# Mutating a minibinder against a prolyl 4-hydroxylase domain

A tryptophan stood out at this binding site, set in a loop with phenylalanines and acidic residues nearby. It belonged to the target, a prolyl 4-hydroxylase alpha subunit Fe(2+) 2OG dioxygenase domain-containing protein from Gammaproteobacteria.

Target sequence: MDSIVHDYLTQAGRKVVVIDNAVPTEIGNDLYEYMQYFGQWNFDFDEDEDSDGVPFIHCFDNELIRQSSLWDLLKKPLRQHFGEAYVPYDCSVNHLRFGDNPVAHRDTYDPTKKDVTLLLYLNPSWHLNFAGETVYFDEQGEIELAVLPKFRRLGMHEGYINHAARAPSSLFKSSRYTLAIKATPEIAYYQERIHKDDKEDKAIELREAVLAERLFGHPEQTSIANKRSYA

Starting minibinder, 76 residues: MEELFKQYKDAEEEHLQAARRWKGAFGLWKSLIEQGAPEEEIKEAKEEVDKTKAEFYEAEKEFKKASKKLLEGYAS

Structure prediction before any mutation:
């Protein structure tokens, strides 16, 4: 099935690209099944911190995602529409339910960075009345774009754009899953990595490696991430 | 397999709801402080924060246990 591309330029001149049918149906189905069986949900809340993000996330090892067949698929439209080679630096699945309250934020607060966030929506059969849109705000806090989380839809947005993932409505009684990959230009990534101590743990659970191999096409894929960030 | 999946989904739901109760209790406690509510109301709200926090960690433990059982069942 052919992909369908919708380009949007925000009032501030920043790009959002929405691609329907961005991955094969089998890939979408495998990712959804993976989250249903192997979701390791971490509650991202700390009483001592301002925790405004999605309340539950499943983190992936960035290196395993970078080496995956999934990334081979996703990096192509990213380069085509944003003009650079990118590498992922923050990979997770967001878990939202009716009643959750994720708030507006930017993925980077430095307007000069060329970071792009990829959102791949994983839920089969998404009805209009389930809501759960990704909403993009202008500089006055008014909504200028809303994207329904349709199955196998890829949303790509510049990291500085103010946005929020809305919770599903009460008509949707289950979990909304969105794969979220934050990516940065490869050149910037290598410059930062050269100057950092890289003691990343590469351990892989055997059981998840078997399923991850099917989903990502690499024998060393893992769903378990050791790295937690404070928001 | 179906039984393990149901147990996992039930524990997942309890985990999610416990988290929401804790976060909600925390938000109410902070709001009462900002409003200058009576000291007794603030104290009762803080007790609810502590109670829901403890309930959350128990639900998280049960979720992780159910997840492990499902993973072990799937691998066999």
């Amino acid at each position: 099935m052919d992909s369908i591309v919708h380009d949007y330029l925000t009032q501030a001149g920043r790009k959002v690209v929405v691609i329907d049918n961005a991955v094969p149906t089998e890939i979408g189905n495998d990712l959804y099944e993976y989250m249903q069986y192997f979701g390791q949900w971490n509650f991202d809340f700390d009483e001592d911190e301002d925790s405004d993000g999605v309340p539950f996330i499943h983190c992936f090892d960035n290196e395993l995602i970078r080496q995956s067949s999934l990334w081979d698929l996703l990096k192509k439209p990213l380069r085509q529409h944003f003009g650079e080679a990118y590498v992922p630096y923050d990979c997770s699945v967001n878990h939202l339910r009716f009643g959750d309250n994720p708030v507006a934020h930017r993925d980077t607060y430095d307007p000069t960075k060329k970071d792009v966030t990829l959102l791949l929506y994983l839920n089969p059969s998404w009805h209009l009345n389930f809501a759960g849109e990704t909403v993009y705000f202008d500089e006055q806090g008014e909504i200028e774009l809303a994207v329904l989380p349709k199955f196998r839809r890829l949303g790509m947005h510049e990291g500085y754009i103010n946005h929020a993932a809305r919770a599903p409505s009460s008509l949707f009684k289950s979990s909304r899953y969105t794969l979220a990959i934050k990516a940065t230009p490869e050149i910037a990534y290598y410059q930062e990595r050269i100057h950092k101590d890289d003691k990343e743990d590469k351990a892989i659970e055997l059981r998840e490696a078997v399923l991850a191999e099917r989903l990502f096409g690499h024998p060393e894929q893992t769903s378990i991430a050791n790295k937690r960030s404070y928001a | 397999m179906e039984e393990l999946f149901k147990q996992y989904k039930d524990a997942e739901e309890e985990h999610l709801q416990a988290a929401r109760r804790w976060k909600g209790a925390f938000g109410l406690w902070k709001s009462l402080i900002e409003q200058g509510a009576p000291e007794e109301e603030i104290k009762e709200a803080k007790e609810e924060v502590d109670k829901t926090k403890a309930e959350f960690y128990e639900a998280e433990k049960e979720f992780k246990k159910a997840s492990k059982k499902l993973l072990e069942g799937y691998a066999s």

All structures and binding outcomes described here came from computation, and none was measured.

The binder presented two helices to the site. Helix 1 ran past the target's Trp41, Phe43, Phe45, Phe56 and Arg97, while helix 2 reached its Tyr37, Phe38 and Gln40. Each variant carried one mutation in the binder and was compared with the incumbent, the best design up to that point.

## Phe26Arg

Phe26Arg left predicted binding unchanged. On helix 1, the phenylalanine had rested against the target's Phe45 and Glu47, whereas arginine formed a salt bridge with target Asp52. The binder's Lys23 also reached Asp52, but its Trp22 lost contact with target Phe43 and Glu47. The gains may have offset the losses, and the starting design remained the incumbent.

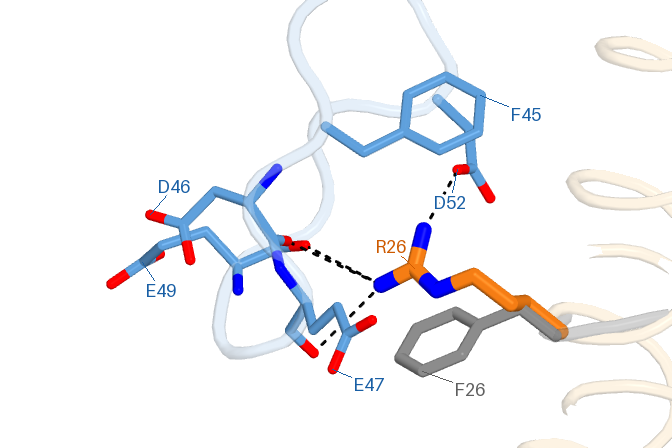
Phe26Arg near target Phe45, Glu47 and Asp52, with the old side chain in gray, the new one in orange and target residues in blue. Here and below, any dashes link polar atoms that lie close in one sampled model; the text counts only contacts that most of the models share.

## Glu72Gln

Computed binding held steady with Glu72Gln. This helix 2 glutamate had only grazed the target's Arg207, and the neutral glutamine found no lasting partner. The charge apparently contributed little in this design, and the mutation was not kept.

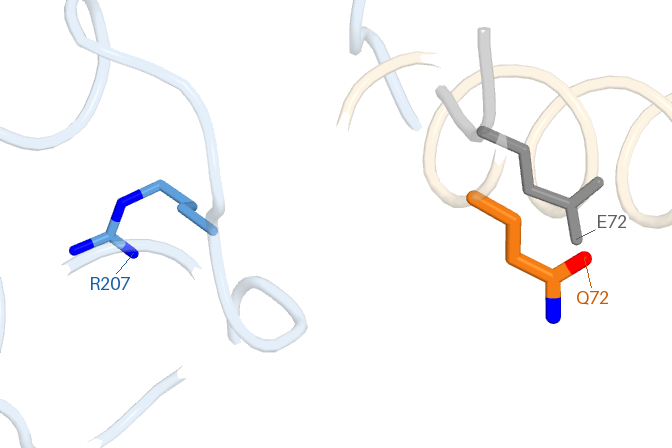
Glu72Gln beside target Arg207.

## Leu70Phe

The predicted effect of Leu70Phe was neutral. Leucine on helix 2 had leaned on the target's Tyr37, while phenylalanine lay against target Phe38. The binder's Tyr8 and Lys9 gained hydrogen bonds to the backbone of target Tyr37 and Gln36, respectively. Even so, exchanging one aromatic neighbor for another brought no evident advantage, and leucine stayed.

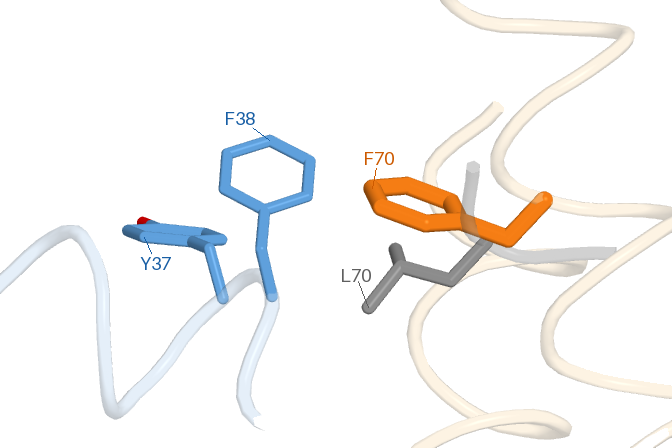
Leu70Phe with target Tyr37 and Phe38.

## Leu71His

With Leu71His, predicted affinity stayed about the same. Histidine preserved this helix 2 position's packing against target Phe38 and added a hydrogen bond to the backbone of target Tyr37, a residue that the binder's Tyr74 now touched too. A polar group must shed water to make such a bond, which may have canceled the benefit. The incumbent was retained.

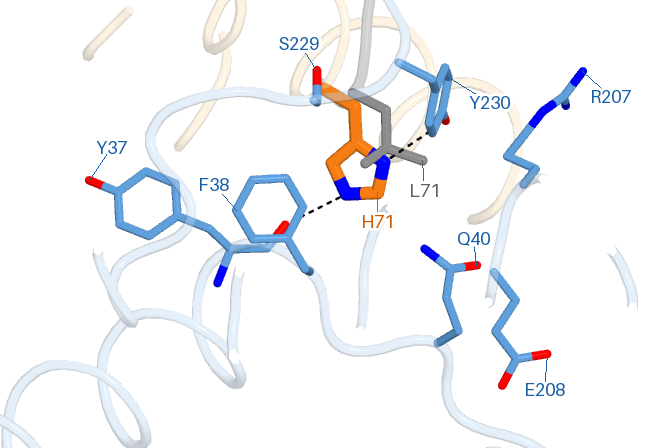
Leu71His among target residues including Tyr37, Phe38 and Gln40.

## Ala19Val

Predicted binding was reduced by Ala19Val. The alanine on helix 1 had nestled against the target's Phe43 and Phe56, but the valine variant could not be placed reliably on the target. Its contacts were therefore unknown, although a branched side chain may have been too bulky for the space by those rings. Alanine stayed.

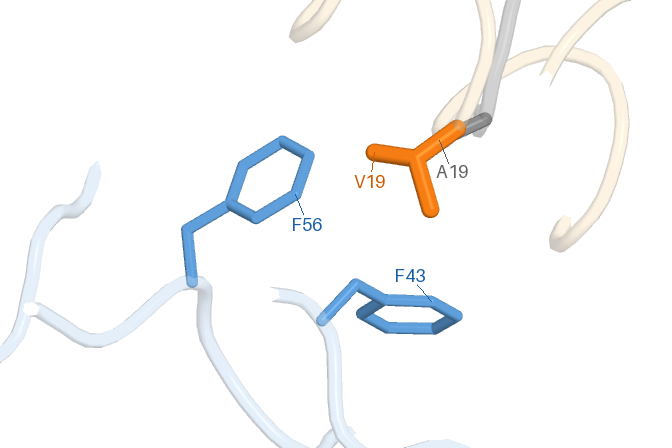
Ala19Val next to target Phe43 and Phe56.

## Phe5Asp

Phe5Asp made no appreciable difference to computed binding. Aspartate, early in helix 1, touched target Tyr37 as phenylalanine had. The binder's Lys9 also came to lie against Tyr37 and hydrogen-bonded to the backbone of target Gln36. An aromatic ring seemed dispensable here, but the mutation was not adopted.

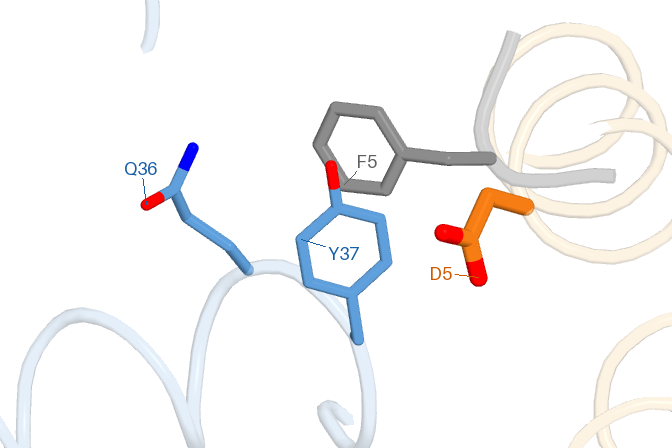
Phe5Asp near target Gln36 and Tyr37.

## Ala19Phe

Ala19Phe was computed to be unfavorable and was discarded. Where alanine had fitted against the target's Phe43 and Phe56, phenylalanine yielded no trustworthy model of the complex. An added ring might seem a natural partner for aromatic neighbors, but this result and the valine one both suggested a shortage of room.

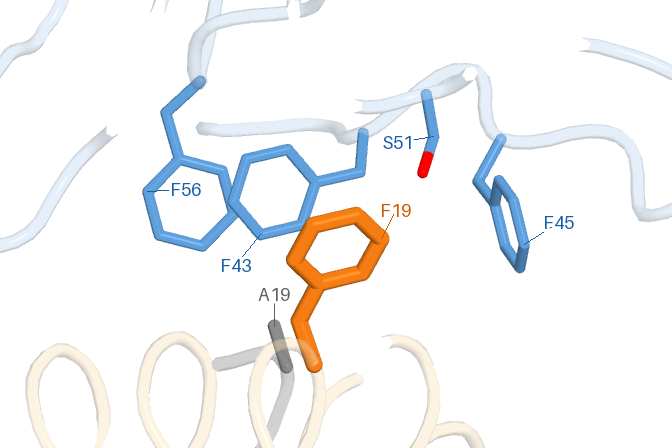
Ala19Phe with target Phe43, Phe45, Ser51 and Phe56.

## Arg20Tyr

Predicted affinity increased with Arg20Tyr. The helix 1 arginine had hydrogen-bonded to the backbone of target Phe98 and touched target Gly99. Tyrosine instead packed against target Asp100 and formed a hydrogen bond with it. A fairly rigid ring tipped with a hydroxyl may have suited this loop better than a long, flexible cation. The variant became the incumbent.

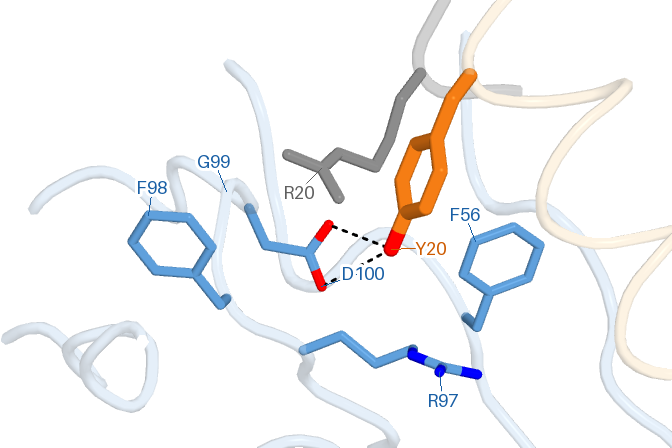
Arg20Tyr beside target Phe56 and the stretch from Arg97 to Asp100.

## Leu16Ile

Computed binding went up when Leu16Ile was added. Both isomers, on helix 1, packed against the target's Phe56, His95 and Arg97, and the only new contact was a distant one, between binder Tyr74 and target Val210. The contacts did not explain the gain, though isoleucine's shape may have fitted the patch more closely. The incumbent now carried Leu16Ile + Arg20Tyr.

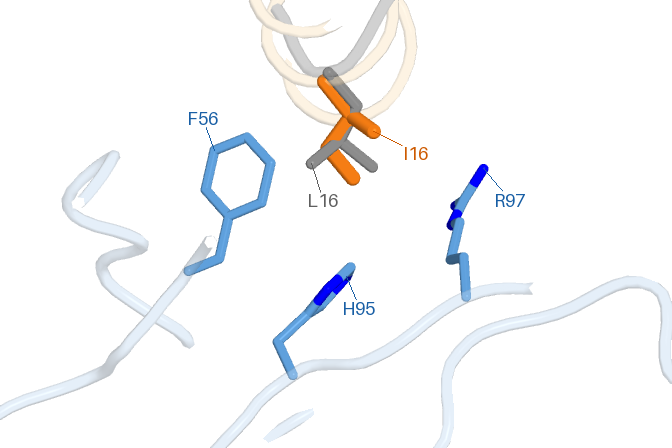
Leu16Ile against target Phe56, His95 and Arg97.

## Leu70Ile

Predicted binding was essentially unchanged by Leu70Ile. Like phenylalanine earlier, isoleucine traded the target's Tyr37 for its Phe38, and binder Lys9 gained contact with Tyr37. Binder Leu71 parted from target Arg207, and binder Tyr74 from target Val210 and Arg214. Those contacts at the end of helix 2 seemed to carry little weight, and the incumbent stood.

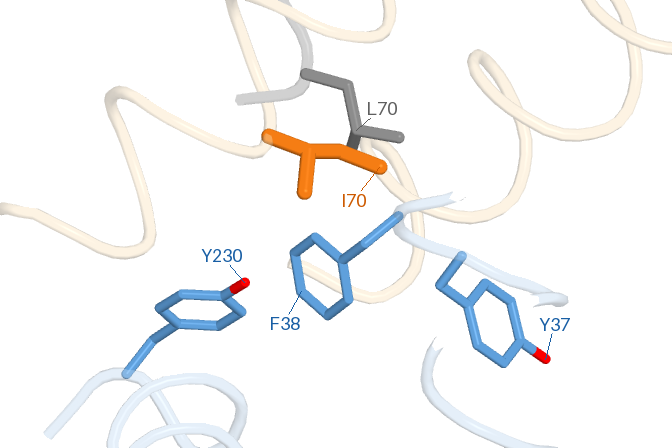
Leu70Ile with target Tyr37, Phe38 and Tyr230.

## Lys23Tyr

For Lys23Tyr, the predicted effect was negative. Tyrosine lay against the target's Phe43 and Phe45, as the helix 1 lysine had. Elsewhere, however, binder Ile16 lost target His95, and binder Phe63 lost target Trp41. The stiff ring may have nudged the binder out of position where a flexible chain could adapt. Lysine was kept.

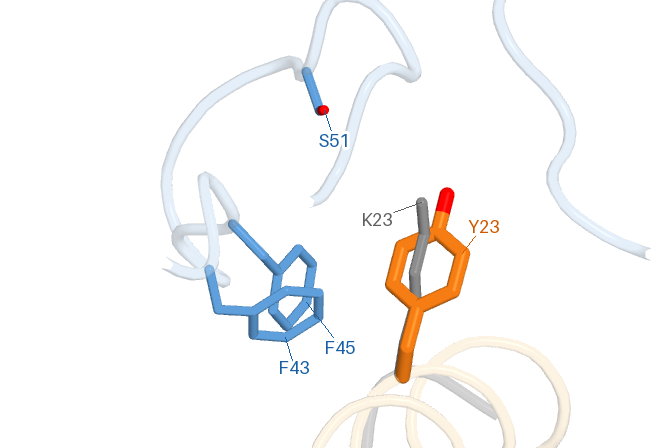
Lys23Tyr near target Phe43, Phe45 and Ser51.

## Ala19Val, revisited

Tested on the Leu16Ile + Arg20Tyr incumbent, Ala19Val decreased predicted affinity. This time the complex could be modeled, with valine touching the target's Phe43 and Phe56 as alanine did. Yet binder Tyr20 lost target Phe56, binder Trp22 lost target Phe43, and binder Tyr74 lost its hydrogen bond to target Arg214. The extra bulk plausibly propped the helix away from the surface, and alanine again stayed.

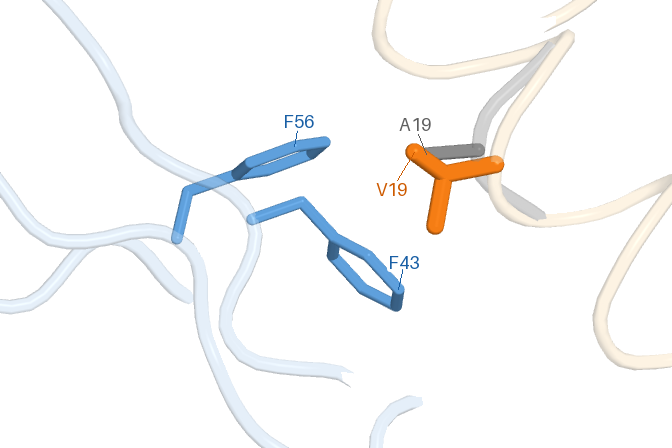
Ala19Val with target Phe43 and Phe56.

## His15Tyr

His15Tyr improved predicted binding. The helix 1 histidine had made only glancing contact with the target's Trp41 and Phe56. Tyrosine packed against both and hydrogen-bonded to the backbone of target Trp41 and Phe43, while binder Lys9 gained contact with target Tyr37. The longer side chain probably filled underused space and brought its hydroxyl within reach of the loop backbone. This mutation joined the other two in the incumbent.

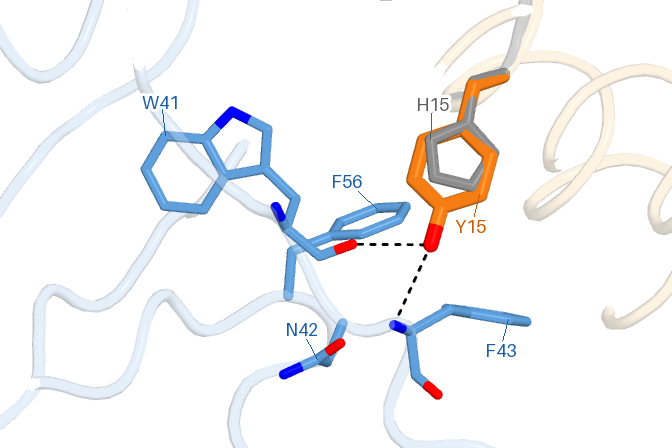
His15Tyr among target Trp41, Asn42, Phe43 and Phe56.

## Leu70Val

Leu70Val was computed to be neutral and was not carried forward. Leucine by now touched both Tyr37 and Phe38 of the target. The shorter valine reached only Phe38, which binder Phe5 now contacted as well. Along with the phenylalanine and isoleucine variants, this suggested a position tolerant of hydrophobic side chains of different sizes.

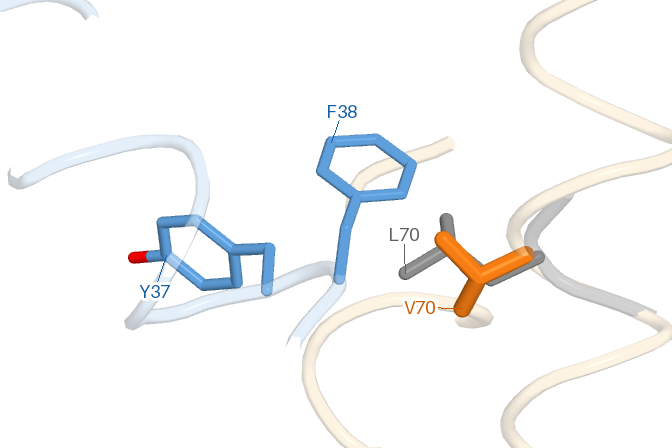
Leu70Val beside target Tyr37 and Phe38.

## Ile16Asp

Computed binding went down sharply with Ile16Asp. Isoleucine had covered the target's Phe56, His95 and Arg97, whereas the aspartate variant had no dependable binding orientation. Although Arg97 might have looked like a salt-bridge partner, the likely cost was lost hydrophobic packing and a charge buried against Phe56. Isoleucine was retained.

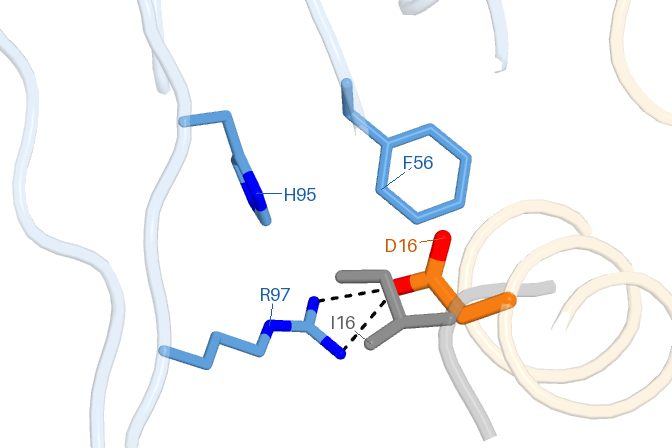
Ile16Asp with target Phe56, His95 and Arg97.

## Tyr20Arg

The reversion Tyr20Arg reduced predicted binding. In the incumbent, tyrosine packed against the target's Phe56, Arg97 and Asp100 and hydrogen-bonded to Asp100. Arginine still touched Arg97, regained its bond to the backbone of target Phe98 and formed a salt bridge with Asp100, but it lost Phe56. The ring's packing apparently outweighed the charge pair, and tyrosine stayed.

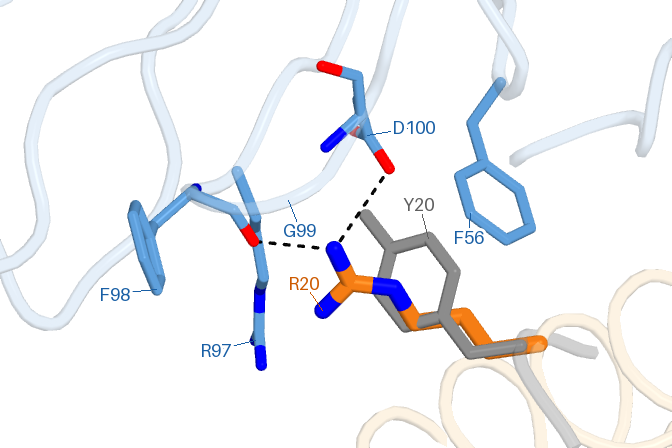
Tyr20Arg near target Phe56, Arg97, Phe98 and Asp100.

## The resulting design

The best design was His15Tyr + Leu16Ile + Arg20Tyr. Its predicted binding was far better than that of the starting design, and its interface was modeled with confidence.

Final sequence: MEELFKQYKDAEEEYIQAAYRWKGAFGLWKSLIEQGAPEEEIKEAKEEVDKTKAEFYEAEKEFKKASKKLLEGYAS

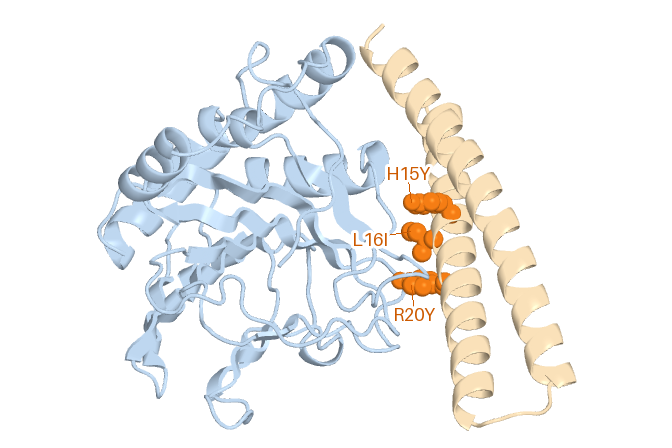
The whole final complex, with the target in pale blue, the binder in pale orange and the side chains that differ from the start as orange spheres.

## What the predictions favored at this site

The interface appeared to depend most on the middle of helix 1, where binder positions 15, 16, 19 and 20 surrounded the target's Phe56. The predictions favored tyrosine at 15, to pack on target Trp41 and bond to the loop backbone, and tyrosine at 20, to combine packing with a hydrogen bond to target Asp100. Between them, they favored a hydrophobic residue at 16, isoleucine over leucine, and a small alanine at 19. Flexible lysine was preferred to tyrosine at 23, against target Phe43 and Phe45.

Binder positions 5, 26, 70, 71 and 72 tolerated the mutations tried without a predicted gain. The binder's Glu12, Glu13 and Trp22 contacted target Trp41, Arg97 and Glu47, respectively, in both the starting and final designs, but were never varied.

The predictions argued against bulk at 19, tyrosine at 23, arginine at 20 and, most strongly, aspartate at 16. Overall, they favored close-fitting, uncharged side chains around the target's Phe56, with hydroxyl groups placed where they could find a partner.